The target is aspartate kinase from Alphaproteobacteria.

Target sequence: MAGPVKDTQAMISGMAPVLDETIYHFCVAPEDLLPEALASFREEEGLSLILSDTVAEKNGLPRDLPMHRITLTVHSALDGVGLTAAVATVLAQAGIACNMVAGAHHDHAFVPAGDAQRAVALLKTLAAGD

Starting minibinder sequence: DPSDNRAIARVLSADVERTQEGNLLVIARVDYILRQSAGVREGRGKLILILNPDGTRILDAMLMDRKKVVELKPVVN

Co-folded model of the target and the binder:
Amino acid sequence: MAGPVKDTQAMISGMAPVLDETIYHFCVAPEDLLPEALASFREEEGLSLILSDTVAEKNGLPRDLPMHRITLTVHSALDGVGLTAAVATVLAQAGIACNMVAGAHHDHAFVPAGDAQRAVALLKTLAAGD
Amino acid sequence: DPSDNRAIARVLSADVERTQEGNLLVIARVDYILRQSAGVREGRGKLILILNPDGTRILDAMLMDRKKVVELKPVVN
């Protein structure tokens, strides 16, 4: 099959979640930190950055809700349906907060660090199917 | 009613792997029976266990049936 996967069940079966050991924080931070940011969003309240724990600590930023990133390694089609919903639903059923960030190649789920092992386990189980 | 929530699972197959934290992750396909105050629920699903590094203690247990997490009560105090 050429190109990204579009079929909902194929995307779920192939998502292959990978846990990033880095702890991240979602911060409002000055623009001069943009080169160090994993991701950025402009909001009315200011610039929102996803920063590693090391960068947040160095800059005196709040670190009270540490997150781990789980990358869904399947190359999902942009017009595909259902992968994000399946991921968010199973994590919500387990009481796990889920912050989804879509990249050009992969989706990423950010979860509280204390829930990361459970989150990965649930996603691997979801992918394994029947 | 805590006395009514008994679970029985028959393991059909299982995969075991080591987590990044050094624990054991077991994902087992099971036939299960849950005894609840309203009756018996049975089905086939995936039992997800997280065990300590030497496999002697259950740290977490979850059950998934057709993409839905089914509530499990802890077996040990």

None of these binders has been made or assayed; all structures and binding effects are computed predictions.

Round 1. Is mutating binder threonine 19 to aspartate and lysine 68 to proline predicted to favor binding over the parent, the best design so far?

Result: No, it is strongly unfavorable, and the starting design remains the parent. Binder Thr19 hydrogen-bonds to target Gln117, while binder Lys68 only grazes target Gln93. The variant has no reliable pose. Aspartate and proline both suit strands poorly, so either could be responsible.

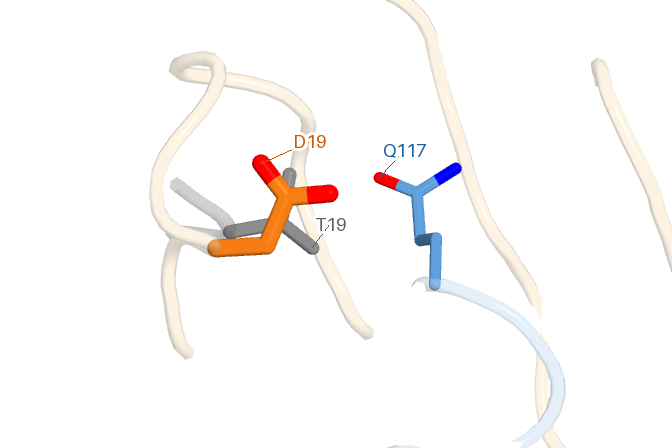
Threonine 19 to aspartate near target Gln117, overlaid on the parent's pose, with the old side chain gray, the new orange and target residues blue. Here and below, any dashes link polar atoms that lie close in one sampled model; the discussion ignores those that don't recur across predictions.

Round 2. True or false: mutating leucine 25 to lysine and arginine 29 to lysine is predicted to favor binding.

Result: False; it is strongly disfavored. The parent's Leu25 rests on target Ala121, and its Arg29 hydrogen-bonds to the backbone of target Asp130. The variant cannot be placed confidently. Burying a charge against alanine may be costly, as may losing arginine's reach.

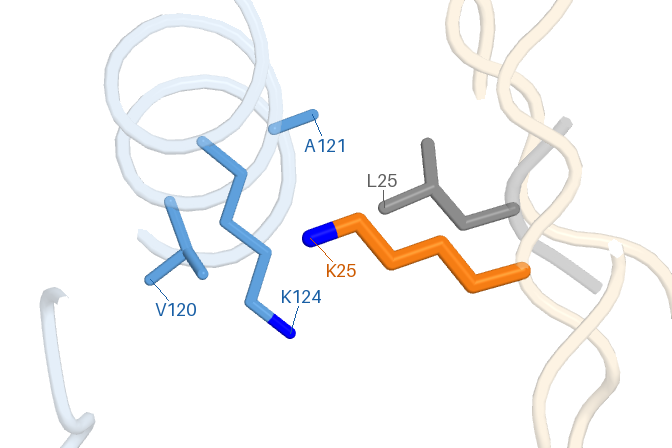
Leucine 25 to lysine, overlaid on the parent's pose, with target Val120, Ala121 and Lys124.

Round 3. Is the variant with threonine 19 to aspartate and glutamine 20 to glutamate predicted to improve on the parent?

Result: No, it is a large step backward. Binder Thr19 normally meets target Gln117, and binder Gln20 touches target Leu19 and hydrogen-bonds to target Glu21. No dependable pose emerges, perhaps because that glutamate repels the new acids.

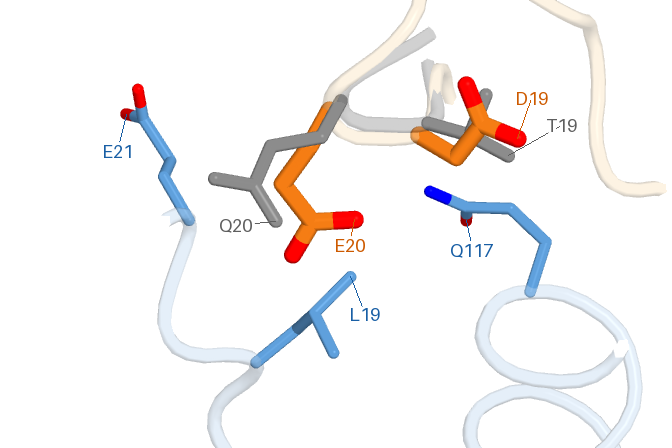
Glutamine 20 to glutamate and threonine 19 to aspartate, with target Leu19, Glu21 and Gln117.

Round 4. With isoleucine 48 to valine and isoleucine 50 to leucine, would the binder be expected to lose grip?

Result: Yes, its predicted grip loosens greatly. The parent's Ile48 lies against target Thr125, and its Ile50 against target Gln117 and Arg118. Both replacements stay hydrophobic, yet the pose becomes uncertain, suggesting that shape matters along this target helix.

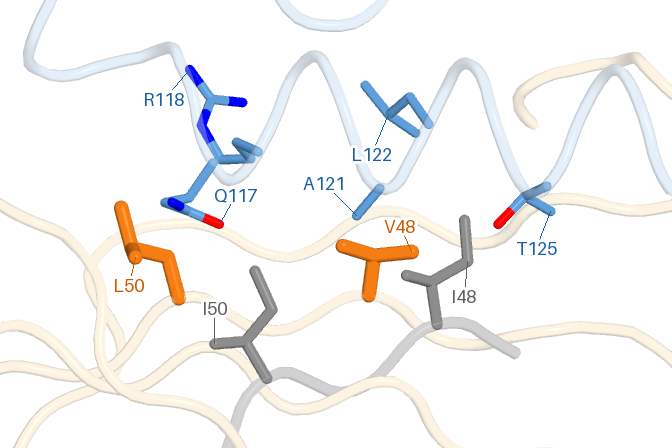
Isoleucine 48 to valine and isoleucine 50 to leucine, with target Gln117, Arg118 and Thr125.

Round 5. Is alanine 7 to valine a favorable mutation for predicted binding?

Result: Yes, it is favorable, and this variant becomes the parent. Neither side chain steadily touches the target. Elsewhere, binder Val69 gains contact with target Leu122, and binder Glu71 meets target Ala94 and forms a salt bridge with target Arg118. Valine favors strands and may help indirectly by steadying the sheet.

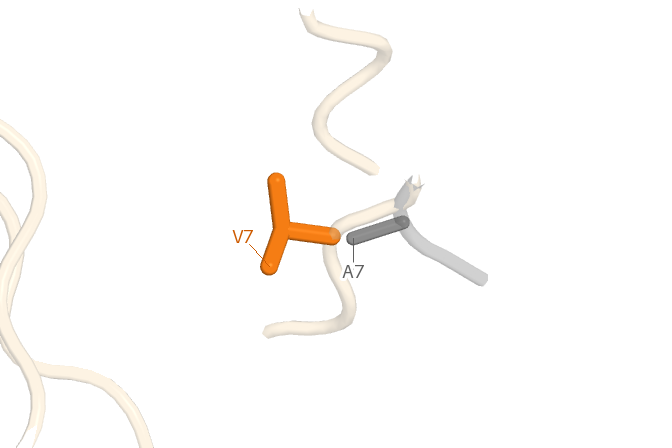
Alanine 7 to valine, with no target residue close enough to draw.

Round 6. True or false: isoleucine 27 to threonine with lysine 46 to tyrosine is predicted to favor binding.

Result: False; it is disfavored. Binder Thr27 keeps little of isoleucine's contact with target Thr125. Binder Tyr46 lies against target Thr125 and Gly129 but lacks lysine's hydrogen bond to the Gly129 backbone. These losses seem to outweigh gains that include a salt bridge from binder Arg29 to target Asp130.

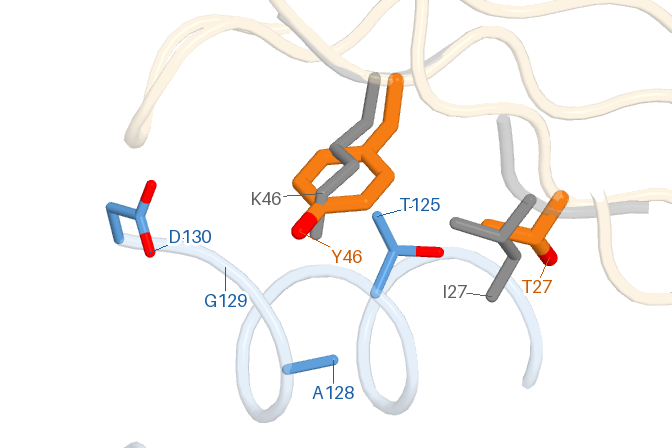
Lysine 46 to tyrosine and isoleucine 27 to threonine, with target Thr125, Gly129 and Asp130.

Round 7. Is an improvement predicted from glutamine 20 to phenylalanine, asparagine 23 to valine, isoleucine 27 to serine and glutamate 71 to phenylalanine?

Result: No, this is a major setback. The new side chains cannot supply the parent's hydrogen bonds to target Glu21 and Gln117 or its position 71 salt bridge to target Arg118, and serine offers target Thr125 less surface. With no trustworthy pose and four mutations, the cause stays open.

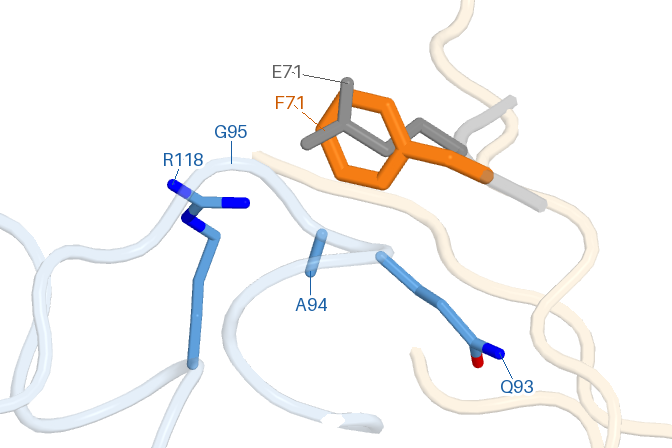
Glutamate 71 to phenylalanine, with target Gln93, Ala94 and Arg118.

Round 8. Would leucine 25 to phenylalanine with lysine 46 to isoleucine loosen the modelled grip?

Result: Yes, severely, and no convincing pose remains. The ring may crowd target Ala121, where leucine fits, and isoleucine cannot replace lysine's hydrogen bond to target Gly129.

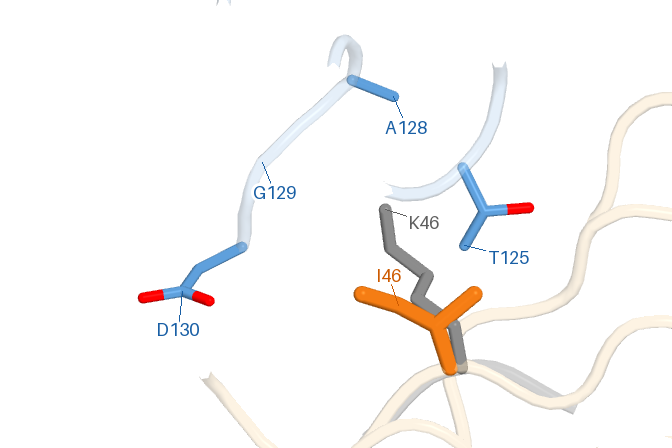
Lysine 46 to isoleucine, overlaid on the parent's pose, with target Thr125, Gly129 and Asp130.

Round 9. Is methionine 64 to alanine with glutamate 71 to tyrosine favorable for predicted binding?

Result: No, it is highly unfavorable. Binder Met64 covers target Leu122, Thr125 and Leu126, and binder Glu71 pairs with target Arg118. The new pose is unresolved, but alanine probably leaves a gap, and tyrosine lacks the charge for a salt bridge.

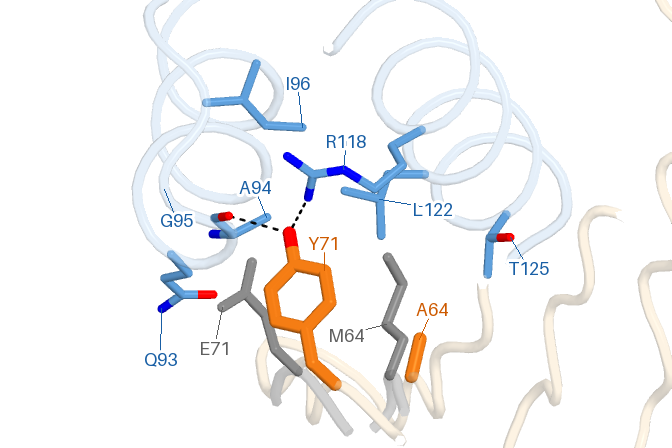
Glutamate 71 to tyrosine and methionine 64 to alanine, with target Ala94, Arg118, Leu122 and Thr125.

Round 10. True or false: isoleucine 50 to phenylalanine with glutamate 71 to aspartate would favor computed binding.

Result: False; it would weaken it. Binder Phe50 adds contact with target Ala121, while binder Asp71 keeps the bridge to target Arg118 but leaves target Ala94. Binder Glu17, Thr19 and Gln20 lose interactions with target Lys124, Gln117 and Leu19, respectively, possibly because the larger ring displaces the sheet.

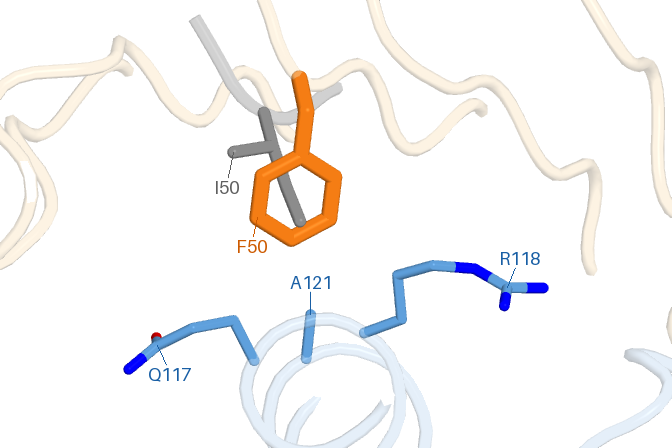
Isoleucine 50 to phenylalanine, with target Gln117, Arg118 and Ala121.

Round 11. Is lysine 46 to arginine with aspartate 60 to glutamate predicted to improve on the parent?

Result: Yes, it is an improvement, and both mutations carry forward. Binder Arg46 keeps the hydrogen bond to target Gly129, adds one to the backbone of target Thr125 and forms a salt bridge with target Asp130. Binder Glu60 pairs with target Arg118 as aspartate does. The contacts point toward arginine, though neither mutation is tried alone.

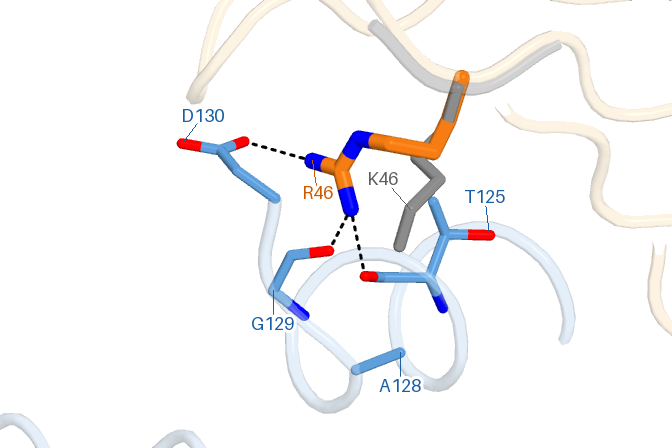
Lysine 46 to arginine, with target Thr125, Gly129 and Asp130.

Round 12. Would arginine 46 to lysine, lysine 68 to arginine, valine 69 to threonine and lysine 73 to leucine loosen the predicted grip?

Result: No, it tightens, and all four enter the parent. Binder Lys46 keeps both backbone hydrogen bonds but loses the bridge to target Asp130. Position 68, previously marginal, now hydrogen-bonds to target Gln9 and touches target Leu126. Binder Thr69 gives up most of valine's contacts as binder Val70 takes over target Val90, hinting that the strand shifts. Position 73 still makes no steady contact.

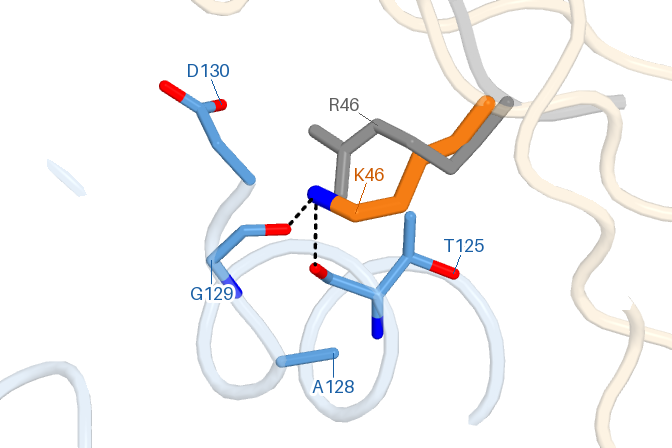
Arginine 46 to lysine, with target Thr125, Ala128, Gly129 and Asp130.

Round 13. Is glutamine 20 to proline favorable for predicted binding?

Result: It is roughly neutral, and the parent stays. Binder Gln20 touches target Leu19 and hydrogen-bonds to its backbone, whereas proline only brushes target Leu19 and Glu21. Either those contacts matter little or a stiffer loop compensates.

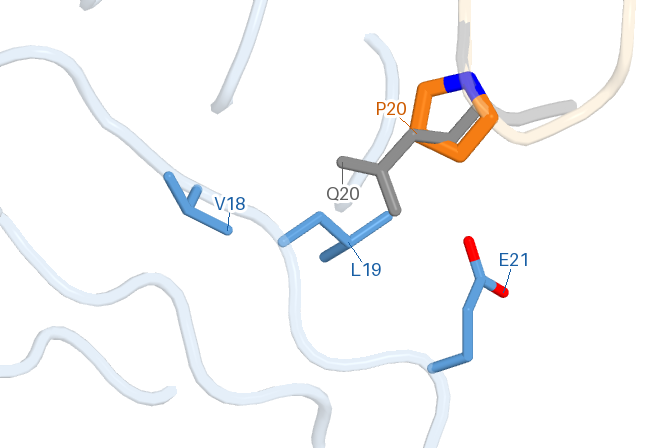
Glutamine 20 to proline, with target Val18, Leu19 and Glu21.

Round 14. True or false: asparagine 5 to arginine with isoleucine 48 to proline is predicted to favor binding.

Result: True, and both are kept. Position 5 has no steady target contact either way, and binder Pro48 rests on target Thr125 as isoleucine does. Binder Lys46 regains the bridge to target Asp130 and moves a hydrogen bond from target Gly129 to Ala128, while packing against target Arg118 diminishes. Proline usually disrupts strands, and the contacts do not clearly explain the gain.

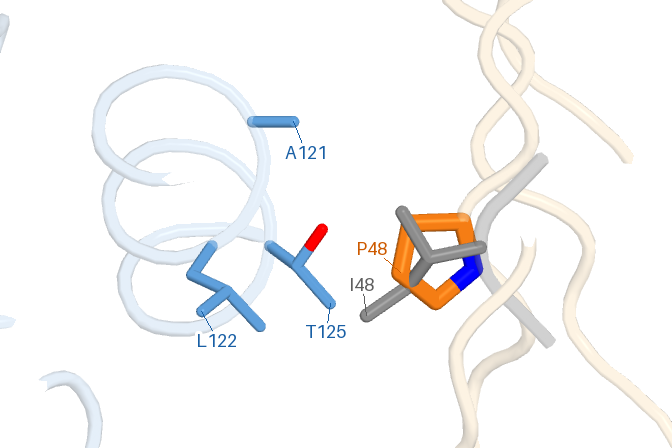
Isoleucine 48 to proline, with target Ala121, Leu122 and Thr125.

Round 15. Is an improvement predicted from valine 7 to alanine, lysine 46 to histidine, glutamate 60 to aspartate and threonine 69 to valine?

Result: No, this is a long step backward, with no reliable pose. Three mutations restore starting residues, one undoing the helpful Val7. Histidine, shorter than lysine and mostly neutral, probably cannot keep the bonds to target Thr125, Ala128 and Asp130.

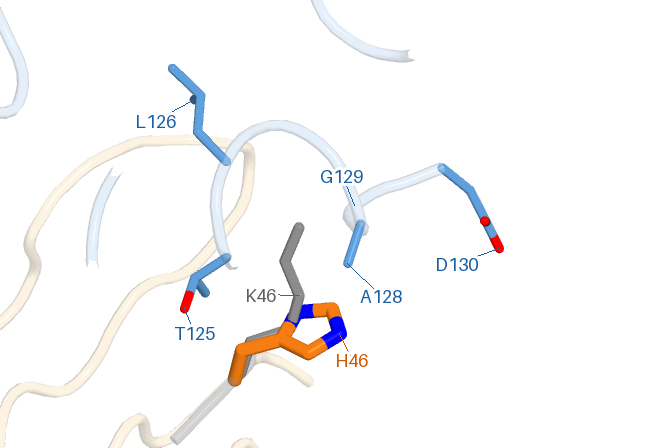
Lysine 46 to histidine, with target Thr125, Ala128 and Asp130.

Round 16. With glutamate 21 to arginine and lysine 46 to alanine, would the binder be expected to lose grip?

Result: Yes, its predicted grip loosens. Binder position 21 trades contact with target Gln117 for a salt bridge to target Glu21 and a hydrogen bond to target His68. Binder Ala46 merely skims target Thr125, and losing lysine's polar bonds likely costs more than arginine adds.

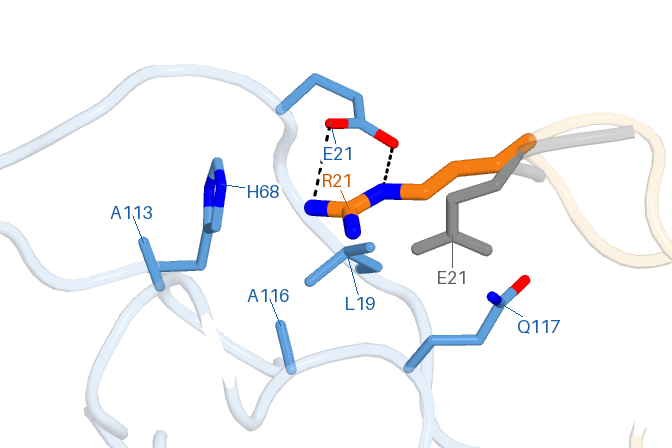
Binder glutamate 21 to arginine, with target Glu21, His68 and Gln117.

Round 17. Is glutamine 20 to glycine with methionine 64 to valine favorable for modelled binding?

Result: No, it is unfavorable. Binder Gly20 lets go of target Leu19, and binder Val64 keeps target Thr125 but no longer reaches target Leu126. Since proline is tolerated at 20, the shorter valine is a plausible cause, though glycine may also slacken the loop.

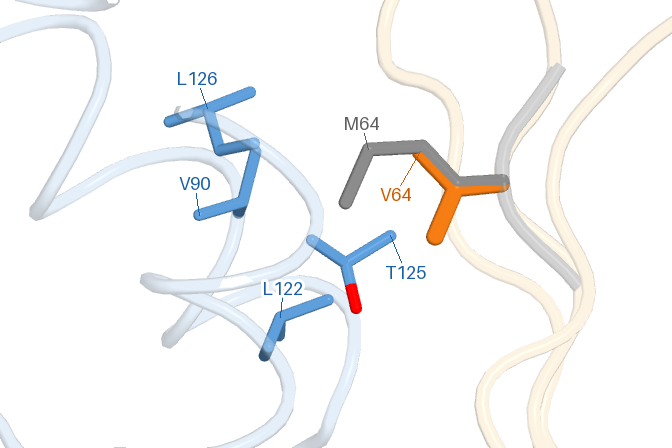
Methionine 64 to valine, with target Leu122, Thr125 and Leu126.

Round 18. True or false: glutamate 17 to aspartate with lysine 46 to asparagine is predicted to favor binding.

Result: False; it is heavily disfavored. The parent's Glu17 and Lys46 form salt bridges with target Lys124 and Asp130, respectively. The variant's placement is uncertain, but both replacements are shorter and asparagine is uncharged, so both bridges may fail.

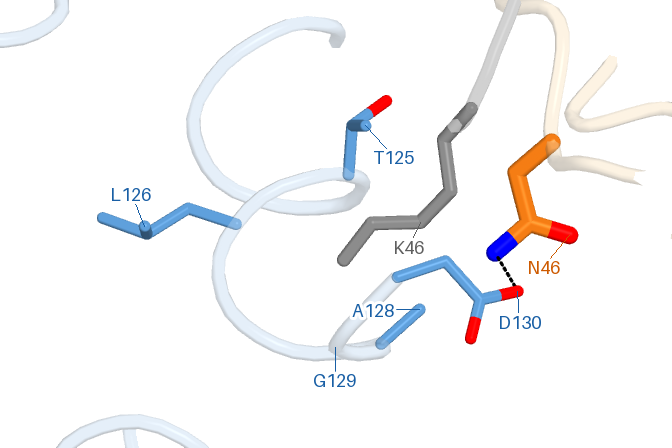
Lysine 46 to asparagine, with target Thr125, Ala128 and Asp130.

Round 19. Is leucine 25 to methionine predicted to improve on the parent?

Result: No, it is a step backward. Binder Met25 keeps target Ala121 but exchanges target Lys124 for Val120, and binder Ile50 loses its own contact with target Ala121. Branched leucine seems to fit here better than a flexible, unbranched chain.

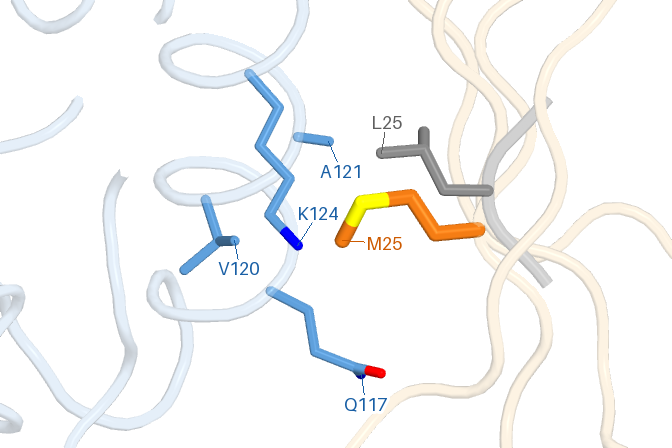
Leucine 25 to methionine, with target Val120, Ala121 and Lys124.

The best design is the round 14 variant, predicted to bind far better than the start. It carries asparagine 5 to arginine, alanine 7 to valine, isoleucine 48 to proline, aspartate 60 to glutamate, lysine 68 to arginine, valine 69 to threonine and lysine 73 to leucine.

Final sequence: DPSDRRVIARVLSADVERTQEGNLLVIARVDYILRQSAGVREGRGKLPLILNPDGTRILEAMLMDRKRTVELLPVVN

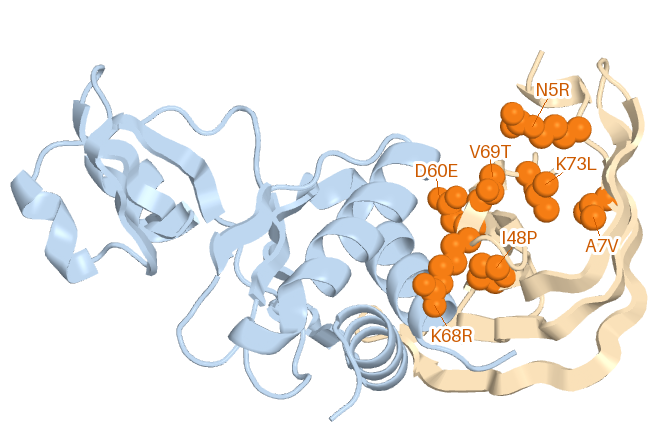
The final complex, with the target pale blue, the binder pale orange and side chains that differ from the start as orange spheres.

The predictions favor a binder sheet that lays nonpolar side chains along the target helix from Gln117 to Leu126. On the binder, these are Leu25, Ile27, Pro48, Ile50, Met62 and Met64, with Val70 reaching target Val90 and Val7 apparently helping from outside the interface.

Around that center, they favor long, complementary charges: binder Glu17 for target Lys124, binder Glu60 for target Arg118, and lysine or arginine at binder position 46 for target Asp130 and the nearby backbone. Binder Thr19 and Asn23 supply hydrogen bonds to target Gln117, binder Arg29 to target Gly129, and binder Arg68 to target Gln9.

They disfavor replacing binder Leu25, even with methionine. Variants with an uncharged residue at 46, aspartate at 19, a small polar residue at 27, a replacement at 50 or a shorter side chain at 64 also fare worse, although those cautions rest on combined mutations.